# Reviewing a nanobody against a Campylobacterota c-type cytochrome

The starting design is a 115-residue nanobody modeled against a c-type cytochrome from Campylobacterota, possibly a single domain of it.

Target: MVLAQSSFITQMEYSSLLYKNPRGIGCNKCHGDKGEGKLIAKYKETKKVKDGEKYIVIKLKKELRAPAIDKLSYAEFYKALNTNIQGMPKYYLTEKEIKALFFYLQQINMEK

Starting design: QVQLQESGGGLVQPGGSLRLSCAASGSVKSIDFMGWYRQPPGKQREWVATIFSDGDTFYADSVKGRFAISRDNAKNTVYLQMNDLKPEDTAVYYCNALYRSGSSWGQGTQVTVSS

Predicted complex (target, then binder):
């Protein structure tokens, strides 16, 4: 009951909770607690490459990284959330919710 | 760069009203949002209110219903109407603007609520 909860919490608390649970996996799980970006996963890919009449197996180490989002303009932030981006969950957020997320990121990064 | 100039602070009795102004100049088209913060004596700076370029507003719970943020786009000026002022509203009030390449702060205006 997101709408019912907004009357009992501060704007900062609401925006923080939305960042951590925007009706889906939290933004912080991939982008970090302050939107700084972070390494999400390390994995190995296996390739078969031909070596004469035989195949050999090569193991490649790969990393999946989410970019920093703490320095986007509002326009860039809004577009990213309303565009299908490979590897990022699709969220169905109102414009007010997108503003709350952007506001939160700016507030927590001003305290440096 | 955006330059901000606050005005409108002063001494007022509890229950009174003040209207703060924040005039923006320079690269004003790049501003994503503007807002008001305050620093009470001996305390950390705290957020008060924010207004986006399209007029949407957010308020801290401590001022909701008593303060109103508004803007005049023609003058590049943001206002904070403060009603039903209380002694705990005593602080230096700062205007802030956030834009693509950074943020700007005003120098602050003192609001003192005292009987």
């Amino acid at each position: 009951m997101v709408l019912a909860q907004s009357s009992f919490i501060t704007q900062m608390e609401y925006s923080s909770l939305l960042y951590k649970n925007p009706r889906g996996i939290g933004c912080n799980k991939c982008h970090g607690d302050k939107g700084e970006g972070k390494l999400i996963a390390k994995y190995k890919e296996t390739k078969k490459v031909k070596d004469g009449e035989k195949y050999i197996v090569i193991k490649l180490k790969k990393e999946l990284r989410a970019p920093a989002i703490d320095k986007l303009s509002y326009a860039e932030f809004y577009k990213a959330l309303n565009t299908n981006i490979q590897g990022m969950p699709k969220y169905y957020l109102t414009e007010k919710e997108i503003k709350a997320l952007f506001f939160y990121l700016q507030q927590i990064n001003m305290e440096k | 760069q955006v330059q901000l100039q606050e005005s409108g602070g002063g001494l007022v009795q509890p229950g009174g009203s003040l209207r703060l102004s924040c005039a923006a100049s320079g690269s004003v088209k790049s501003i994503d949002f503007m807002g008001w913060y305050r620093q009470p004596p001996g305390k950390q700076r705290e957020w008060v209110a924010t207004i986006f370029s399209d007029g949407d507003t957010f308020y801290a719970d401590s001022v909701k219903g008593r303060f109103a943020i508004s803007r005049d786009n023609a003058k590049n000026t943001v206002y904070l109407q403060m009603n039903d002022l209380k002694p705990e509203d005593t602080a230096v009030y700062y205007c802030n603007a956030l834009y693509r390449s950074g943020s700007s702060w005003g120098q602050g205006t003192q609001v003192t609520v005292s009987s």

Numbering is sequential along each chain, not by an antibody scheme. All structures and binding outcomes here are computed, and none has been measured.

The nanobody sits on a largely helical face. Its F33, W47, F52, F58 and L98 cover a patch around target F102 and F103. At the edges, binder D54 and D56 form salt bridges with target K99, and binder R100 with target E76. Binder D32 hydrogen-bonds to the backbone of target Y74, and framework Y37 to target Q107.

Each trial modifies the current lead, the best design so far, and is compared with it.

## Trial 1: S101G

Binder S101, in CDR3, has no stable contact with the target. With S101G, predicted binding improves greatly, and this becomes the current lead.

The glycine only grazes target K71, while neighboring binder R100 now packs against target E76. Glycine's backbone freedom may let the loop settle more favorably.

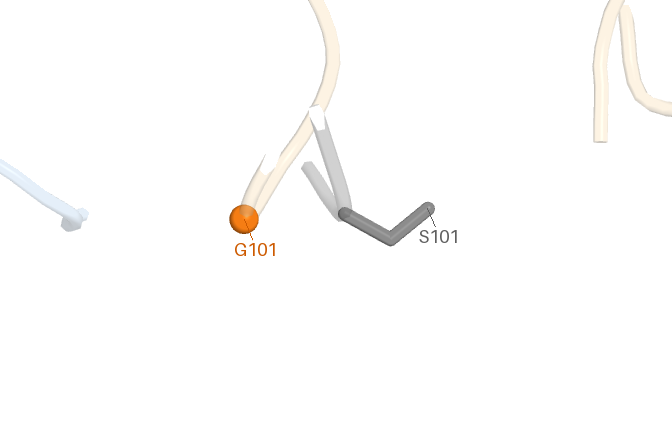
S101G, with the old side chain gray and the new one orange; target residues, blue in these close-ups, are too distant to appear. Here and below, any dashes link polar atoms that lie close in one sampled model; some don't hold up in repeat predictions, and the text doesn't count them.

## Trial 2: F58L

Binder F58, in CDR2, rests against target Q11, K99, A100 and F103. When you put F58L into the binder, predicted affinity falls, so the current lead stands.

Leucine keeps Q11 and F103 but misses K99 and A100, and binder F52 loses target Y74 and F102. In this background, the smaller side chain seems to loosen CDR2 packing.

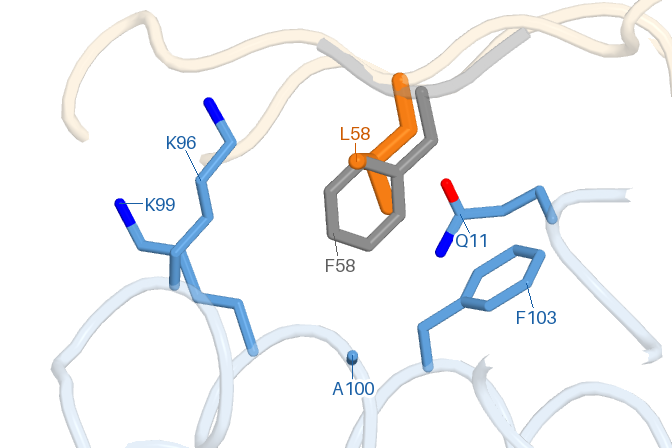
F58L with target Q11, K96, K99, A100 and F103.

## Trial 3: F58T

Consider F58T, which replaces the same ring, lying between target Q11 and F103, with a short, branched alcohol. Predicted affinity is sharply lowered.

No reliable binding position emerges. Threonine is probably too small and polar to cover this surface.

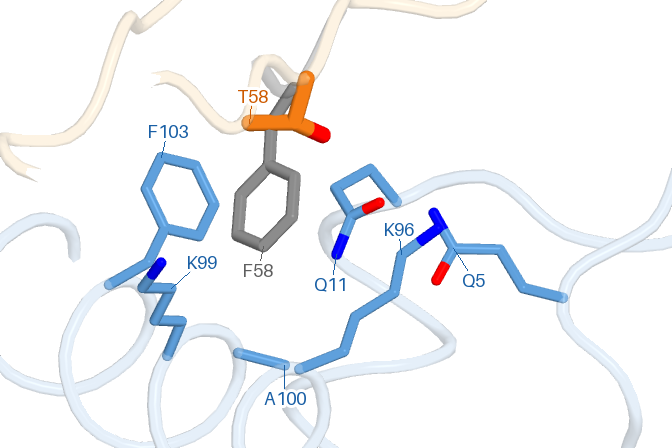
F58T, laid onto the earlier pose, with target Q11, K99, A100 and F103.

## Trial 4: F33E+F58N

Binder F33, in CDR1, packs against target F102 and Q106, while binder F58 covers the site beside target F103. One would expect the F33E+F58N variant to bind more weakly than the current lead.

The nanobody docks differently: E33 forms a salt bridge with target K47, and N58 touches target L60 and K61, hydrogen-bonding to the latter's backbone. Losing both rings plausibly undoes the original fit, though neither replacement can be blamed alone.

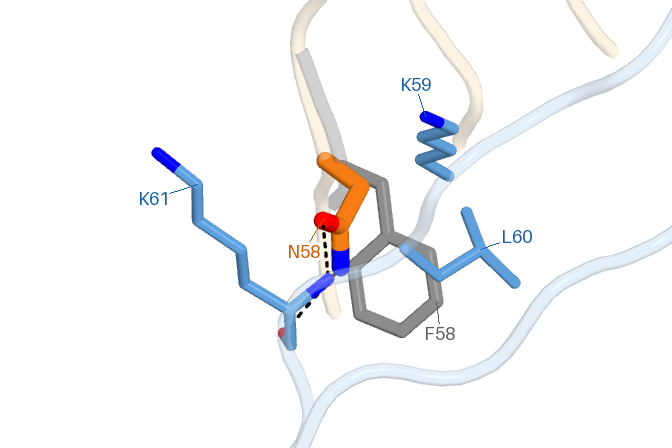
F58N with target K59, L60 and K61, the old binder laid onto the new pose.

## Trial 5: F58S

Serine now replaces binder F58 and its packing against target Q11, K99, A100 and F103. Next to the current lead, the F58S variant is predicted to bind far worse.

As with threonine, the model cannot place the binder with confidence, suggesting that this position needs nonpolar bulk.

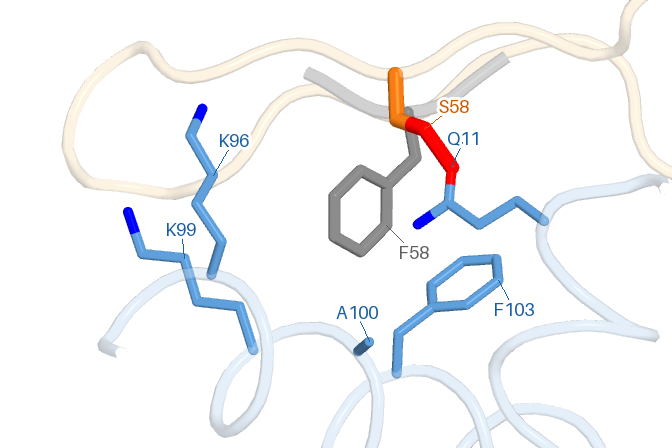
F58S with target Q11, K96, K99, A100 and F103.

## Trial 6: F52D

Binder F52, in CDR2, lies against target Y74, K99 and F102. Modeled engagement of the target by the F52D variant wanes steeply.

The docking becomes uncertain. Although aspartate could in principle pair with K99, it likely cannot replace a ring among aromatic neighbors.

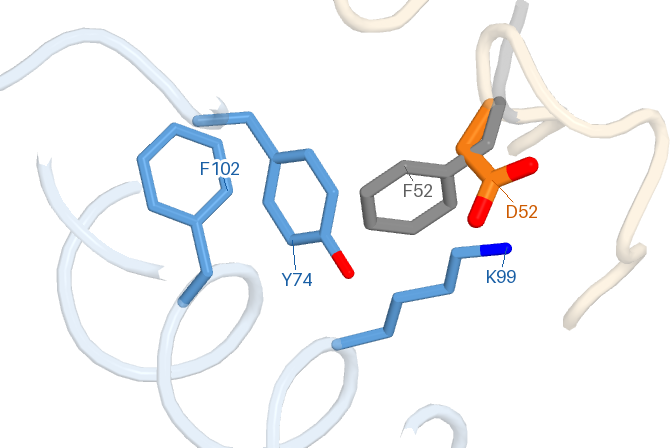
F52D, laid onto the earlier pose, with target Y74, K99 and F102.

## Trial 7: F58M

Flexible, nonpolar methionine replaces binder F58, whose ring reaches target Q11, K99, A100 and F103. With F58M, predicted binding weakens.

Like leucine, methionine retains Q11 and F103, while binder F52 loses target Y74 and F102. Nonpolar bulk appears to preserve the pose, with less complete packing in this background.

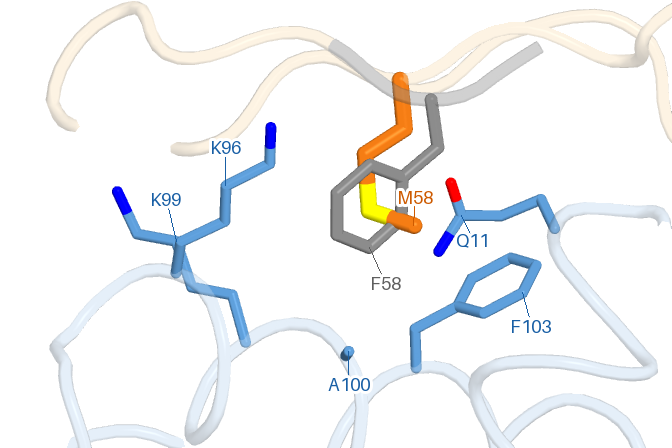
F58M with target Q11, K96, K99, A100 and F103.

## Trial 8: F33Y

Binder F33 touches target F102 and Q106, and tyrosine adds a hydroxyl to its ring. When you put F33Y into the binder, predicted affinity rises. The current lead becomes S101G+F33Y.

Y33 keeps those partners and also reaches target F103. Tyrosine probably suits a spot where aromatic surface meets polar glutamines.

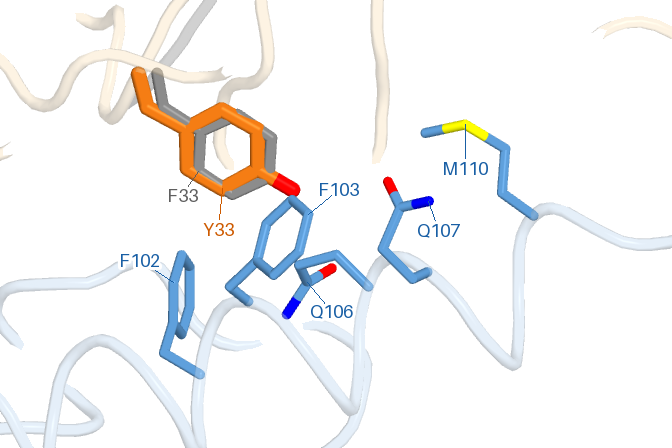
F33Y with target F102, F103, Q106, Q107 and M110.

## Trial 9: L98Y

Consider L98Y, at a CDR3 leucine that packs against target F102 and Q106. Predicted affinity is essentially neither raised nor lowered, and L98 stays.

Y98 keeps that packing and hydrogen-bonds to target Q106 and the L72 backbone. Binder R100 also reaches target L72, and binder G101 forms a backbone hydrogen bond with target K71. These bonds may merely repay the cost of displacing water.

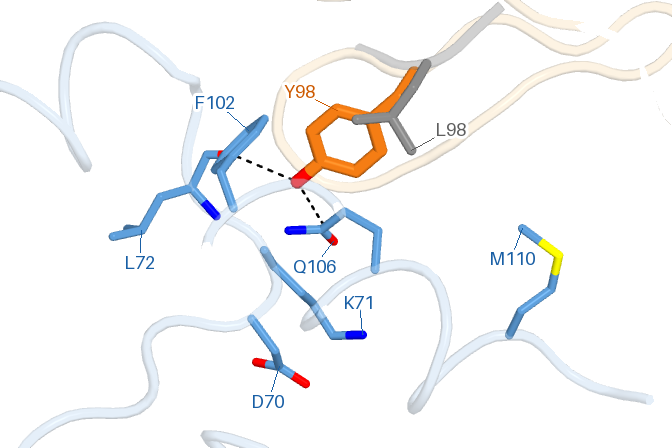
L98Y with target K71, L72, F102 and Q106.

## Trial 10: F52P

Proline replaces binder F52, the ring against target Y74, K99 and F102. One would expect the F52P variant to bind much more weakly than the current lead.

No dependable pose is found. Proline removes the aromatic surface and may also distort CDR2.

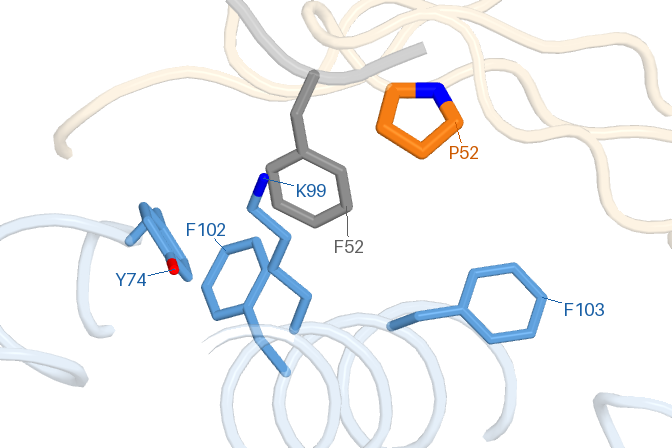
F52P with target Y74, K99, F102 and F103.

## Trial 11: D32E

Binder D32, in CDR1, hydrogen-bonds to the backbone of target Y74 and packs against Y74 and F102. Next to the current lead, the D32E variant is predicted to bind worse.

E32 keeps its Y74 interactions but loses F102. Binder F52 gains target F103, while binder R100 stops packing against target E76. With the charge unchanged, the extra length is the likely problem.

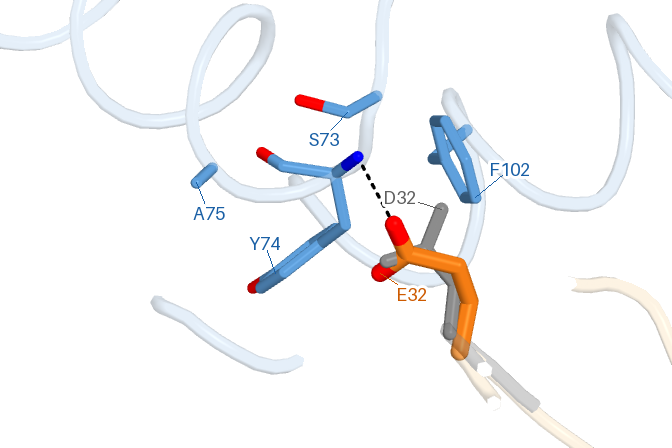
D32E with target S73, Y74, A75 and F102.

## Trial 12: R100E+G101E

Binder R100 packs against target S73 and E76, forming a salt bridge with the latter, and binder G101 brushes target K71. Modeled engagement by the R100E+G101E variant drops greatly.

Neither glutamate holds a stable contact. Binder Y37 also loses its packing against target Q107, and binder D56 against target K99. Repulsion from E76 and the loss of glycine's flexibility are both plausible, but this trial cannot separate them.

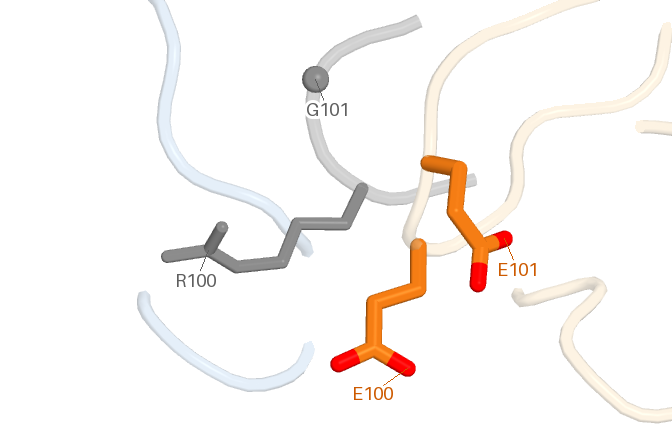
R100E+G101E, the old binder laid onto the new pose, with no target residue near enough to draw.

## Trial 13: Y33R+L98R

Binder Y33 and L98 both cover target F102 and Q106, and Y33 also touches F103. With Y33R+L98R, predicted binding weakens dramatically.

The binder has no convincing placement. Burying two positive charges against phenylalanines is probably costly, though each replacement's share is unknown.

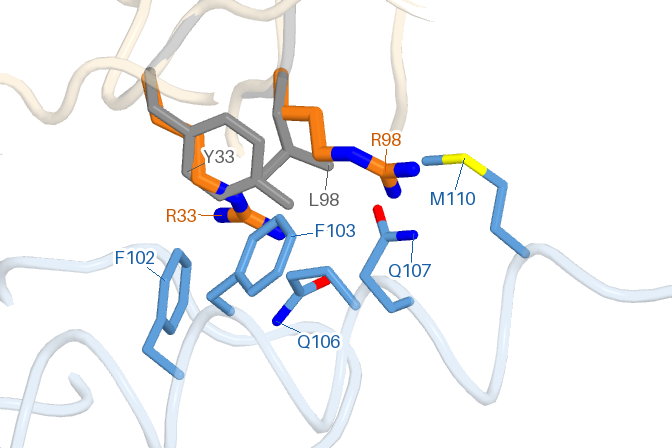
Y33R+L98R, laid onto the earlier pose, with target F102, F103, Q106 and Q107.

## Trial 14: F52L

Leucine offers a nonpolar substitute for binder F52 against target Y74, K99 and F102. When you put F52L into the binder, predicted affinity falls sharply.

The pose is again unresolved. Hydrophobicity alone seems insufficient, which points to the ring's size or flat shape.

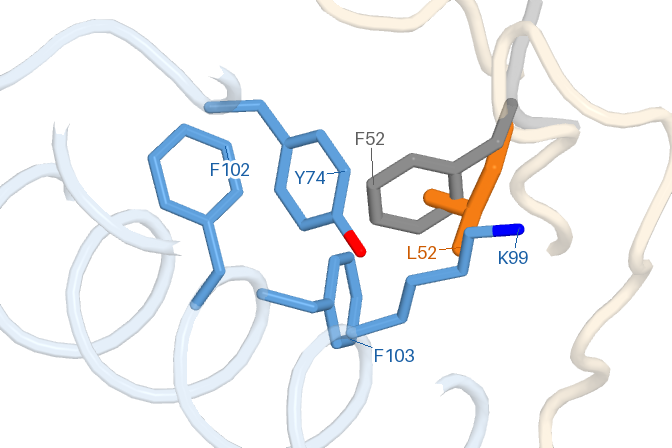
F52L, laid onto the earlier pose, with target Y74, K99, F102 and F103.

## Trial 15: D56Q

Consider D56Q, which neutralizes a CDR2 aspartate that packs against target K99 and forms a salt bridge with it. Predicted affinity is lowered.

Q56 touches target K96 and K99 but has no salt bridge, and binder R100 loses its packing against target E76. A negative charge likely suits these lysines better than an amide.

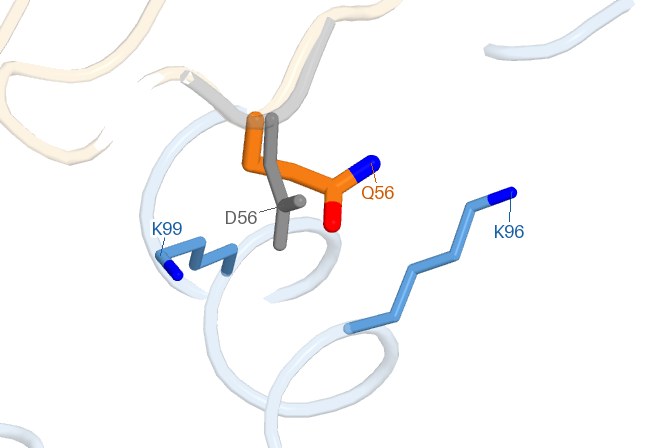
D56Q with target K96 and K99.

## Trial 16: F52S

Small, polar serine replaces binder F52 where it meets target Y74, K99 and F102. One would expect the F52S variant to bind more weakly than the current lead.

The nanobody adopts another pose, in which S52 has no lasting contact. Together with the other replacements here, this suggests that the ring anchors the original arrangement.

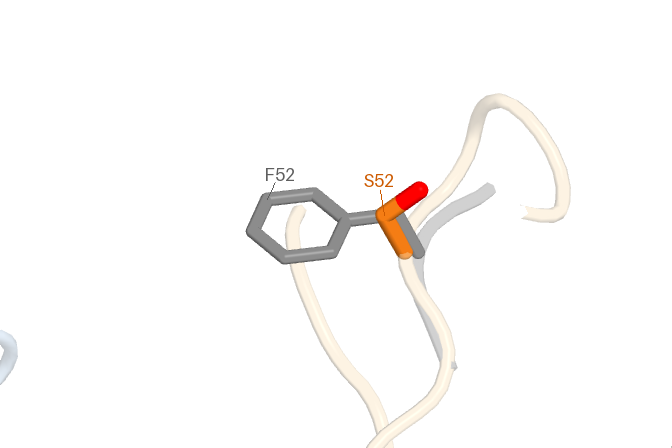
F52S, the old binder laid onto the new pose, with no target residue near enough to draw.

## Trial 17: F58L+G102R

In the current lead, binder F58 touches target Q11, K96, K99 and A100, while binder G102, in CDR3, has no stable contact. The F58L+G102R variant is predicted to bind better, and both replacements are carried forward.

L58 packs against target Q11 and F103. Binder R102 makes no stable contact, and binder R100 loses its packing against target E76. The contacts do not explain the gain. Since trial 2, the background has acquired both Y33 and R102, so either could alter how leucine fares.

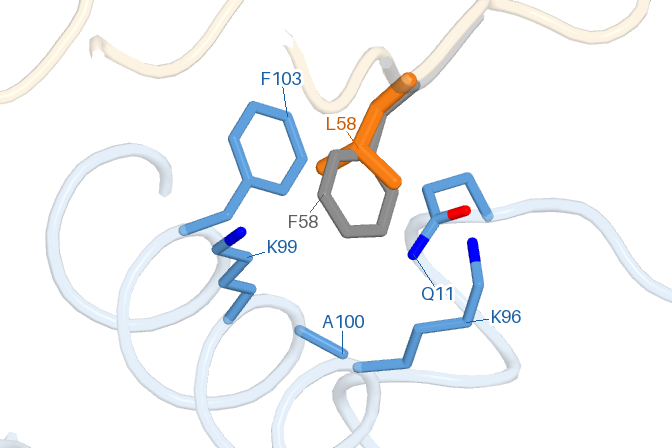
F58L with target Q11, K96, K99, A100 and F103.

## Trial 18: L58F

Binder L58, against target Q11 and F103, reverts to phenylalanine while binder R102 remains. Modeled engagement by the L58F variant wanes, so leucine stays.

F58 touches target Q11, K96, K99 and A100 but misses F103. Binder F52 gains target F102, and the backbone of binder T57 hydrogen-bonds to target K96. However, binder R100 loses target S73 and its salt bridge to E76. The reversion isolates a preference for leucine in this background, perhaps because it lets both CDR2 and CDR3 seat well.

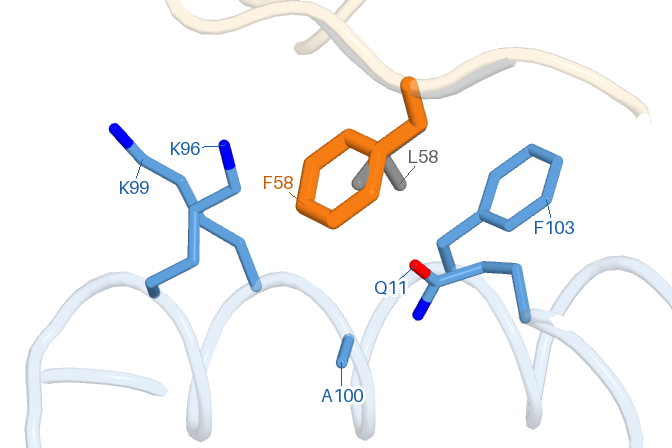
L58F with target Q11, K96, K99, A100 and F103.

## The resulting design

The best design overall is that of trial 17, carrying F33Y+F58L+S101G+G102R. It is predicted to bind far better than the start, with moderate confidence in the modeled interface.

Final design: QVQLQESGGGLVQPGGSLRLSCAASGSVKSIDYMGWYRQPPGKQREWVATIFSDGDTLYADSVKGRFAISRDNAKNTVYLQMNDLKPEDTAVYYCNALYRGRSSWGQGTQVTVSS

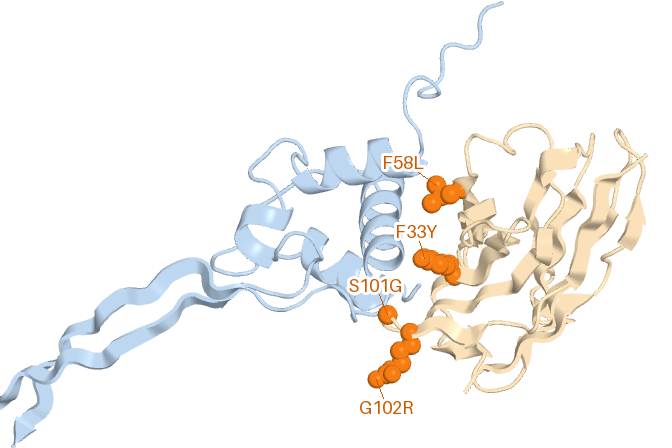
The final complex, with the target pale blue, the binder pale orange and side chains that differ from the start as orange spheres.

## What this target wants

The predictions favor aromatic and nonpolar cover over target F102 and F103. Binder position 33 does best with tyrosine, which also hydrogen-bonds to target Q107 in the final model. Position 52 prefers phenylalanine to every alternative tried, and position 98 accepts leucine or tyrosine. Position 58 needs nonpolar bulk near target Q11, with the choice of leucine or phenylalanine depending on the rest of the binder. Framework Y37, W47 and W105 extend the interface, though they are not varied here.

Around that core, the models favor a short aspartate at binder 32 beside target Y74, an acid at 56 facing target K99, and glycine at 101. Binder R100 complements target E76, but is changed only in a pair, and the separate contribution of binder R102 is unresolved.

The predictions argue against small polar residues at binder 52 or 58, paired arginines at 33 and 98, and paired acids at 100 and 101. They also show that added contacts need not improve a design, and that a replacement rejected in one background can be favored in another.